The target is a bacterial HEAT repeat domain-containing protein.

Target sequence: MRRAVTEGLRIWTSRDYFKQHPEIAVQLLSKLNDDESEYVRKSVGNALKDISKKHEKLVINELEQWDLSKKTINQVYKYAMKYIQKKGGHAL

Starting nanobody, numbered sequentially along the chain: ELQLVESGGGLVQAGGSLTVSCAASGDSLMFYATGWSRQAPGKERELVAEIDLAGIISYADTVKGRFTISRDNAKNTLYLQMNSLKPEDTAMYYCAARMGKNPKGSSYHWGQGTQVTVSG

Predicted complex (target, then binder):
């Protein structure tokens, strides 16, 4: 059930809609940051990573509000941060 | 759990230079906002330099132009290069790392510090 709703949500909220409303995309994805399915959590993290390429501060501000002590949520955080952290490698 | 160990402190003459290091273990610094603070005898701890999660660097006014913060993610190490040192830079220097801002689920880590003493 939740997987079908998650896939339907991702399809219906196409890239064009999320490009116009990135704050909505981030809020919807955040509701799934503790999903029991690792598949869902990885998809959420990677989607947030993709959004961060053009909306870095929006994504960082949301991620910092999460309960990062929970391992499942921490996993999504680390997937989501991968793009931002690659560009910050050595001294800036 | 993230652990931070500072090194490289010592005695240096006014006008001299020194680099302090912070080696991290247990987790990767790349996921943290990281920085240096210092505490001189009889004074409150002061933020000196910071690299935030976006990689934006900031400095205290008292050290701008003299100190340079950097991070080597491959070595999991944070650095502070201190040039044109003054006696008022004498302090215990602490490495700090923070993940999150939610009081329920954030973490905040400090090292034990490394002493920098500037004579003259």
């Amino acid at each position: 059930m939740r997987r079908a709703v998650t896939e339907g949500l991702r399809i219906w909220t196409s890239r064009d809609y999320f490009k116009q409303h990135p704050e909505i995309a981030v809020q919807l994805l955040s509701k799934l940051n503790d999903d029991e399915s690792e598949y869902v959590r990885k998809s959420v993290g990677n989607a947030l990573k993709d959004i961060s390429k053009k909306h870095e501060k929006l994504v960082i501000n949301e991620l910092e509000q999460w309960d990062l002590s929970k391992k499942t949520i921490n996993q999504v955080y680390k997937y989501a941060m991968k793009y931002i952290q690659k560009k910050g490698g050595h001294a800036l | 759990e993230l652990q931070l160990v500072e090194s490289g402190g010592g005695l240096v003459q006014a006008g001299g230079s020194l680099t302090v290091s912070c080696a991290a273990s247990g987790d990767s610094l790349m996921f943290y906002a990281t920085g240096w603070s210092r505490q001189a005898p009889g004074k409150e701890r002061e933020l000196v330099a910071e690299i935030d999660l976006a990689g934006i660097i900031s400095y205290a006014d008292t050290v701008k132009g003299r100190f340079t913060i950097s991070r080597d993610n491959a070595k999991n190490t944070l650095y502070l290069q201190m040039n044109s040192l003054k006696p008022e830079d004498t302090a215990m220097y602490y490495c700090a790392a923070r993940m999150g801002k939610n009081p329920k689920g954030s973490s905040y880590h400090w090292g034990q510090g490394t002493q920098v003493t500037v004579s003259g």

All structures here are computed models, and the binding outcomes are predictions drawn from them, not measurements.

## Mutant 1: A54G

A54, in the binder's CDR2, only grazes the target's E56, I60 and I84. With glycine there, the design ranks about the same, so the starting sequence remains the parent. G54 keeps those faint contacts, although binder I57 stops resting on target L92. The methyl group seems to contribute little.

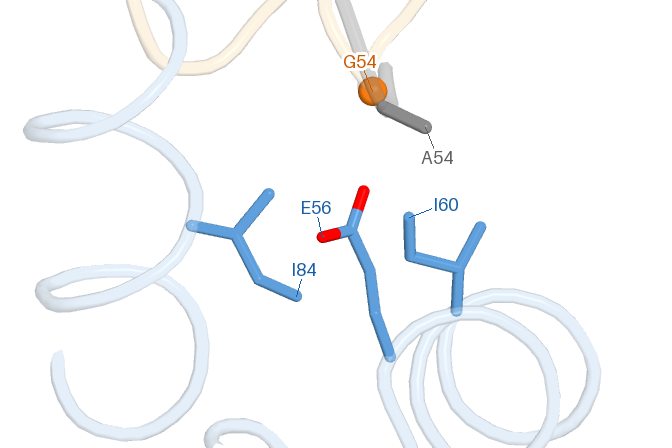
A54G, with the old residue in gray, the new one in orange and target E56, I60 and I84 in blue. Throughout, dashed lines are the polar contacts of just the one model drawn; only those that persist from model to model count as bonds in the text.

## Mutant 2: I56T

This substitution puts a smaller, polar threonine at CDR2 I56, which has no lasting contact with the target. The mutant ranks better and becomes the parent. T56 makes no consistent contact either, so the contacts do not explain the gain.

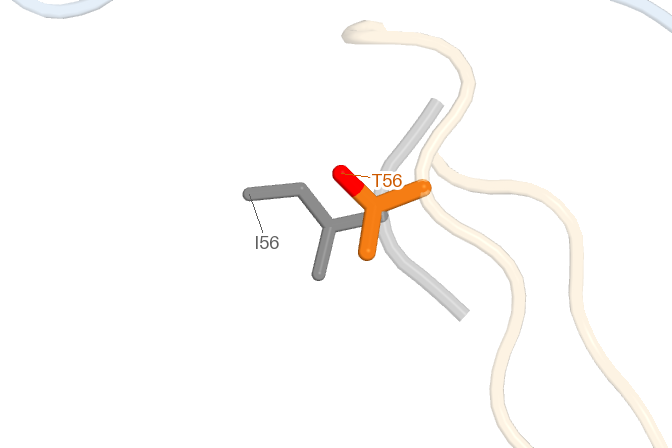
I56T, with no target residue near enough to be drawn.

## Mutant 3: G105Y

G105 in CDR3 hydrogen bonds, backbone to backbone, with target loop residues L68 and S69. Tyrosine here is a predicted loss, and the parent stays. Y105 lies against target W66 and D67, but the backbone bonds are gone. Glycine probably allows a close approach or backbone shape that the ring's packing cannot make up for.

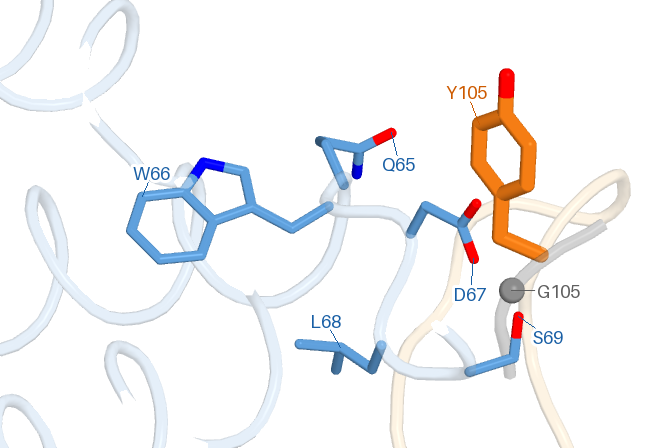
G105Y beside target residues Q65 through S69.

## Mutant 4: G105L

Leucine, an aliphatic side chain, replaces the same glycine that pairs with target L68 and S69. Predicted binding is far weaker, so glycine is kept. The complex cannot be modeled reliably, leaving no new contacts to interpret. Disrupted backbone pairing is a plausible cause.

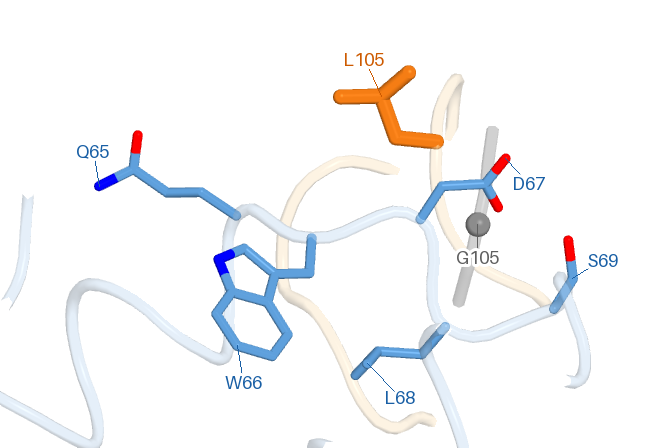
G105L with target Q65, W66, D67, L68 and S69.

## Mutant 5: G100S

Another CDR3 glycine, G100, sits at the edge of contact with target E64 and L68. The serine mutant ranks worse and is set aside. S100 hydrogen bonds to the backbone of target E64 and W66 and leans on L68, while binder I51 picks up target L92.

However, binder F31 loses its packing with target M81, and binder G105 loses its backbone bond to L68. Making room for a side chain may shift the binder enough to cost more than the new bonds return.

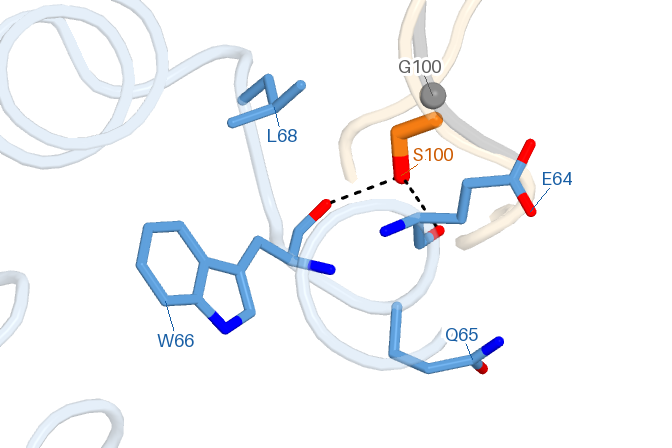
G100S near target E64, Q65, W66 and L68.

## Mutant 6: G105V

Valine brings a branch right next to the main chain at binder G105, the backbone partner of target L68 and S69. It ranks far worse than the parent and is dropped. No dependable binding geometry emerges. Since the larger tyrosine did less harm, size alone is an unlikely explanation, and the position probably needs glycine's conformational freedom.

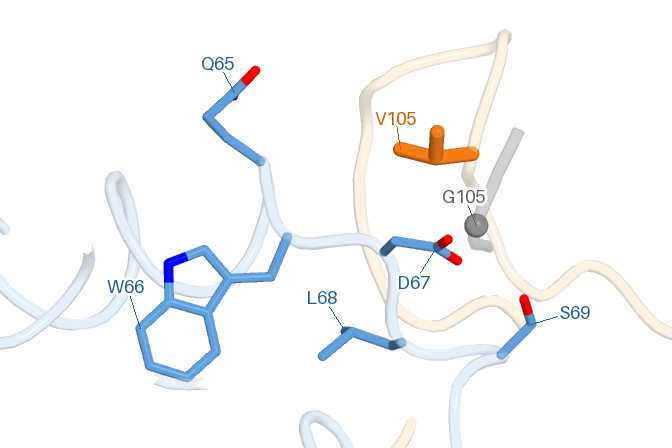
G105V alongside the target stretch from Q65 to S69.

## Mutant 7: M99E

M99 in CDR3 nestles against target L68 and Y77. Changing it to glutamate gives a large predicted loss, and methionine stays. The binder's placement becomes uncertain, but a likely problem is the cost of stripping water from a carboxylate to set it against these mostly nonpolar side chains.

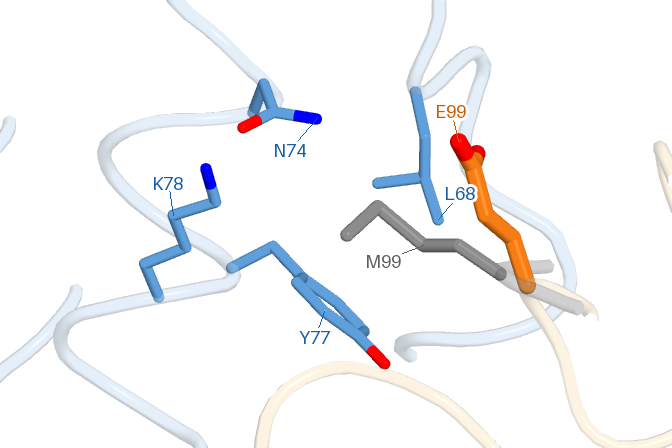
M99E laid onto the parent's pose, with target L68, N74, Y77 and K78.

## Mutant 8: G100A

Alanine adds just a methyl group to binder G100, which lightly brushes target E64 and L68. The mutant is predicted to bind far worse and is not kept. Its contacts cannot be assigned with confidence. The loop may need glycine's small size or flexibility, with serine's hydrogen bonds partly offsetting a penalty that alanine pays in full.

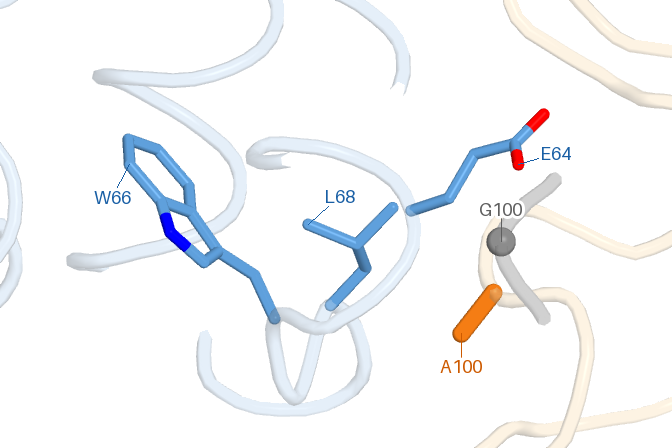
G100A next to target E64, W66 and L68.

## Mutant 9: N102D

N102 in CDR3 pairs its backbone with that of target E64, hydrogen bonds to the backbone of Q65 and also packs against Q65. With the similarly shaped aspartate, predicted binding is much weaker, and the parent is unchanged. There is no trustworthy model of this complex. Aspartate lacks the amide's hydrogen bond donor and brings negative charge near E64, and either could be responsible.

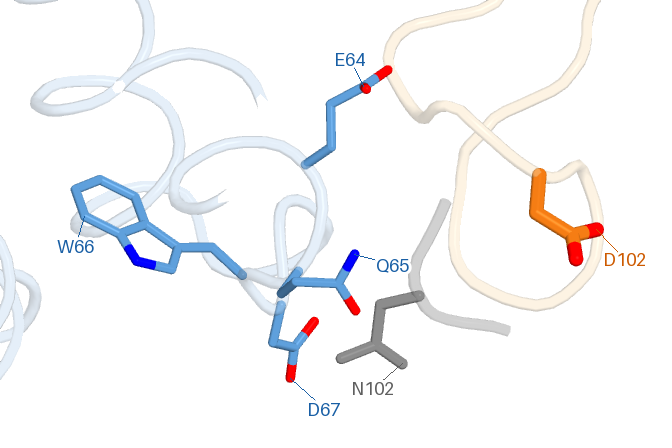
N102D superimposed on the parent's pose, with target E64 through D67.

## Mutant 10: R98K

R98 in CDR3 forms a salt bridge with target E64. Lysine, also positive but shorter, leaves predicted binding essentially unchanged, and the parent keeps arginine. K98 has no persistent target contact, which suggests that this particular bridge is dispensable, perhaps because binder K101 also pairs with E64.

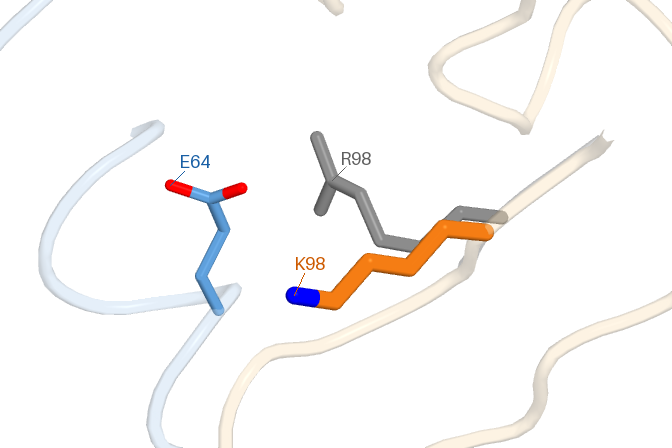
R98K and target E64.

## Mutant 11: L53E

L53 in CDR2 sits against I60, E64 and M81 on the target's helices. The glutamate mutant ranks far worse and is discarded. It settles into no convincing bound arrangement. A negative side chain would plausibly suit neither the hydrophobic I60 and M81 nor the acidic E64.

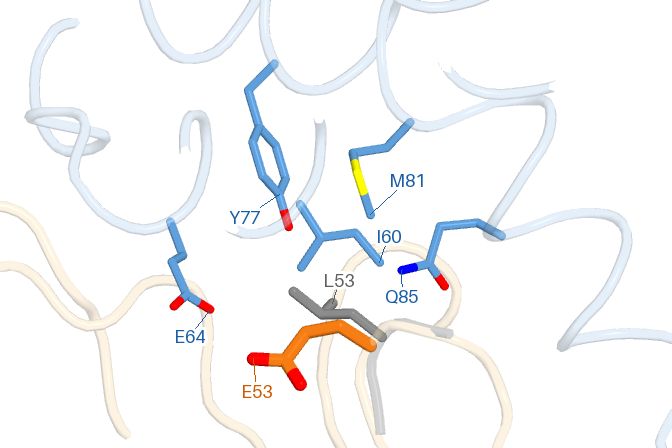
L53E among target I60, E64, Y77, M81 and Q85.

## Mutant 12: F31E

F31 in CDR1 packs against target K78 and M81, and its backbone hydrogen bonds to Y77. Substituting glutamate makes predicted binding far weaker, so phenylalanine is retained. The modeled complex is too uncertain to read. Any attraction to K78 apparently fails to replace the ring's broad nonpolar surface.

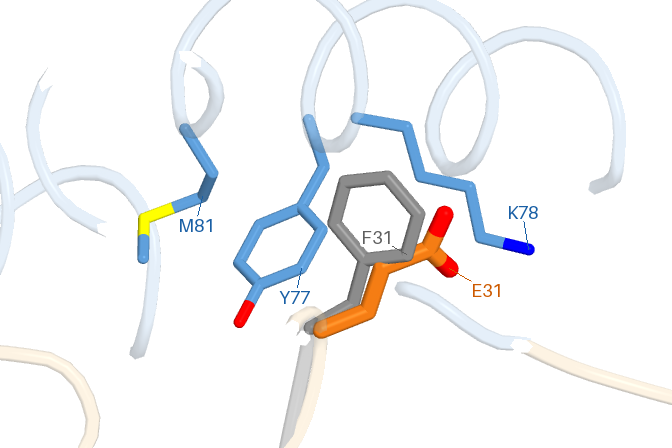
F31E placed on the parent's pose, with target Y77, K78 and M81.

## Mutant 13: L53Y

Tyrosine offers a larger, aromatic side chain where binder L53 meets target I60, E64 and M81. The result is a large predicted loss, and leucine stays. No reliable contacts are available. Taken with the glutamate result, this suggests a site that selects for both nonpolar character and a shape close to leucine's.

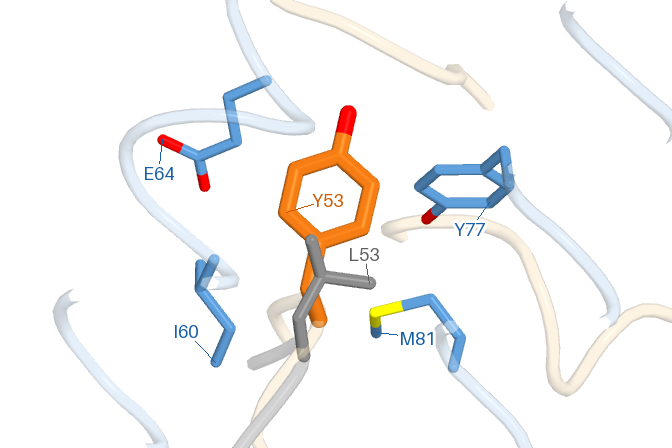
L53Y with target I60, E64, Y77 and M81.

## Mutant 14: M99F

Phenylalanine keeps the hydrophobic character of binder M99, which contacts target L68 and Y77. This mutant is predicted to bind much worse and is not carried forward. Its position on the target is unresolved. Hydrophobicity alone seems insufficient, and the slim, flexible methionine may fit where a rigid ring cannot.

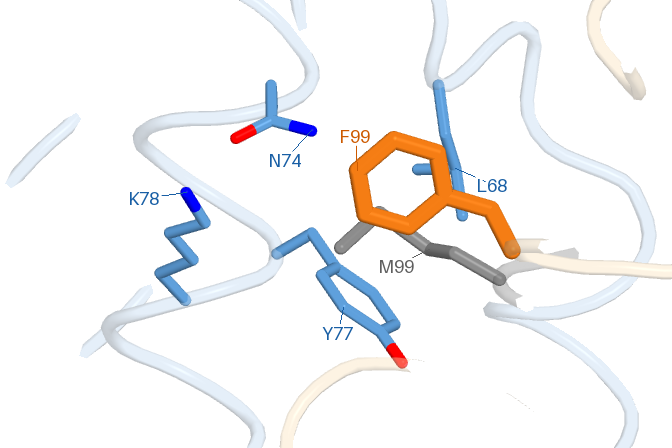
M99F near target L68, N74, Y77 and K78.

## Mutant 15: G100D

Aspartate goes in at binder G100, just within reach of target E64 and L68. It ranks far worse, leaving the parent in place. The model gives no credible docking. As with serine and alanine, adding any side chain probably disturbs the loop, and repulsion from E64 may add to the cost.

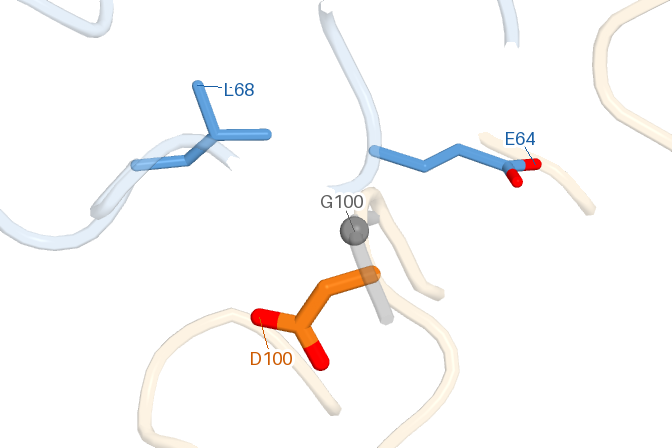
G100D beside target E64 and L68.

## Mutant 16: G55R

G55 in CDR2 makes only glancing contact with target G88. Arginine here gives a predicted gain, and this mutant, which also carries I56T, becomes the parent. R55 forms a salt bridge with target E56, hydrogen bonds to the backbone of I84 and lies along K87 and L92. Binder framework residue R71 also gains a backbone bond with target L92.

The long side chain appears to reach surface that glycine left unused, and its new interactions presumably outweigh having the positive K87 close by.

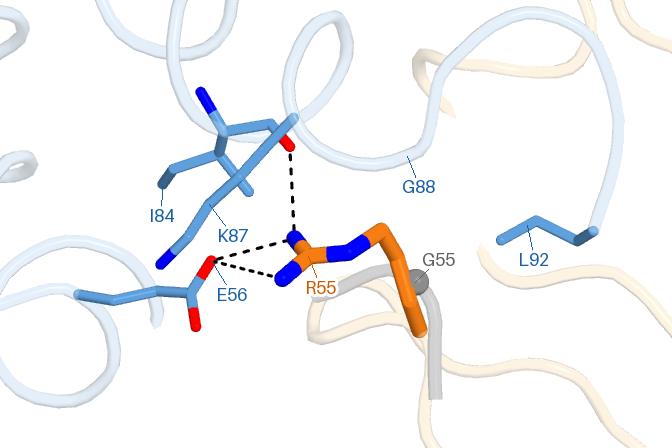
G55R with target E56, I84, K87, G88 and L92.

## Mutant 17: M30D

M30 in CDR1 rests on target Q85 and hydrogen bonds to it through the binder's backbone. With aspartate, predicted binding is weaker, and the parent stands. D30 still hydrogen bonds to Q85 and packs against it, so the contacts offer no clear explanation. The cost of partly burying a charge is one possibility.

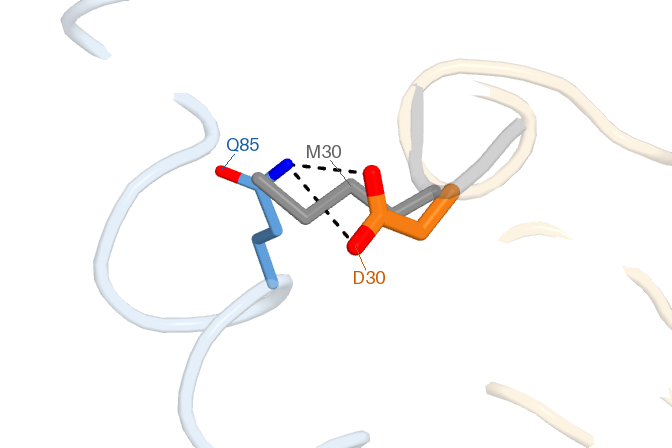
M30D and target Q85.

## Mutant 18: M30S

Serine, small and neutral, replaces the same binder methionine that lies against target Q85. The mutant ranks better and becomes the parent. S30 hydrogen bonds to Q85 without the packing that methionine provided. Given the aspartate result, a compact, uncharged polar group may be the better partner for this glutamine.

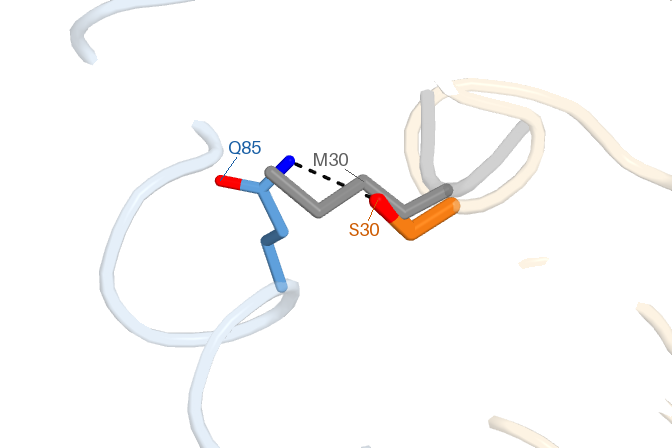
M30S next to target Q85.

## The best design and what the target favors

The best design overall combines M30S, G55R and I56T. It ranks far better than the start, and its interface is modeled with confidence.

Final sequence: ELQLVESGGGLVQAGGSLTVSCAASGDSLSFYATGWSRQAPGKERELVAEIDLARTISYADTVKGRFTISRDNAKNTLYLQMNSLKPEDTAMYYCAARMGKNPKGSSYHWGQGTQVTVSG

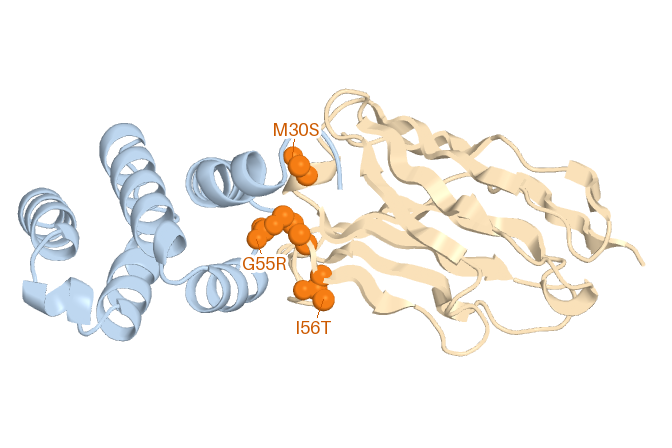
The final complex, with the target in pale blue, the binder in pale orange and side chains that differ from the start as orange spheres.

The predictions favor a binder with well-fitted nonpolar side chains at three positions: F31 against target Y77, K78, M81 and Q85, L53 against I60 and E64, and M99 against L68 and Y77. Glutamate at any of them is a large predicted loss, as are the aromatic replacements tried at 53 and 99.

They also favor a CDR3 that follows the target's backbone between E64 and S69, bonding through binder K101, N102 and G105. That means keeping glycine at 100 and 105 and the neutral amide at 102. New side-chain contacts at those glycines do not compensate for lost backbone pairing.

Around this core, the models prefer a long, positive side chain at binder position 55 to reach target E56, a small neutral hydrogen bonding group at 30 for target Q85, and threonine over isoleucine at 56 for reasons the contacts leave open. Position 98 accepts arginine or lysine. The final model also has salt bridges from binder D27 to target K78 and from binder K101 to target E64, plus bonds from framework R71, N73 and A74 to the backbone of the target's tail, though none of these positions was varied. The most consistent thing to avoid is new negative charge at the interface, since every acidic substitution tried is predicted to weaken binding.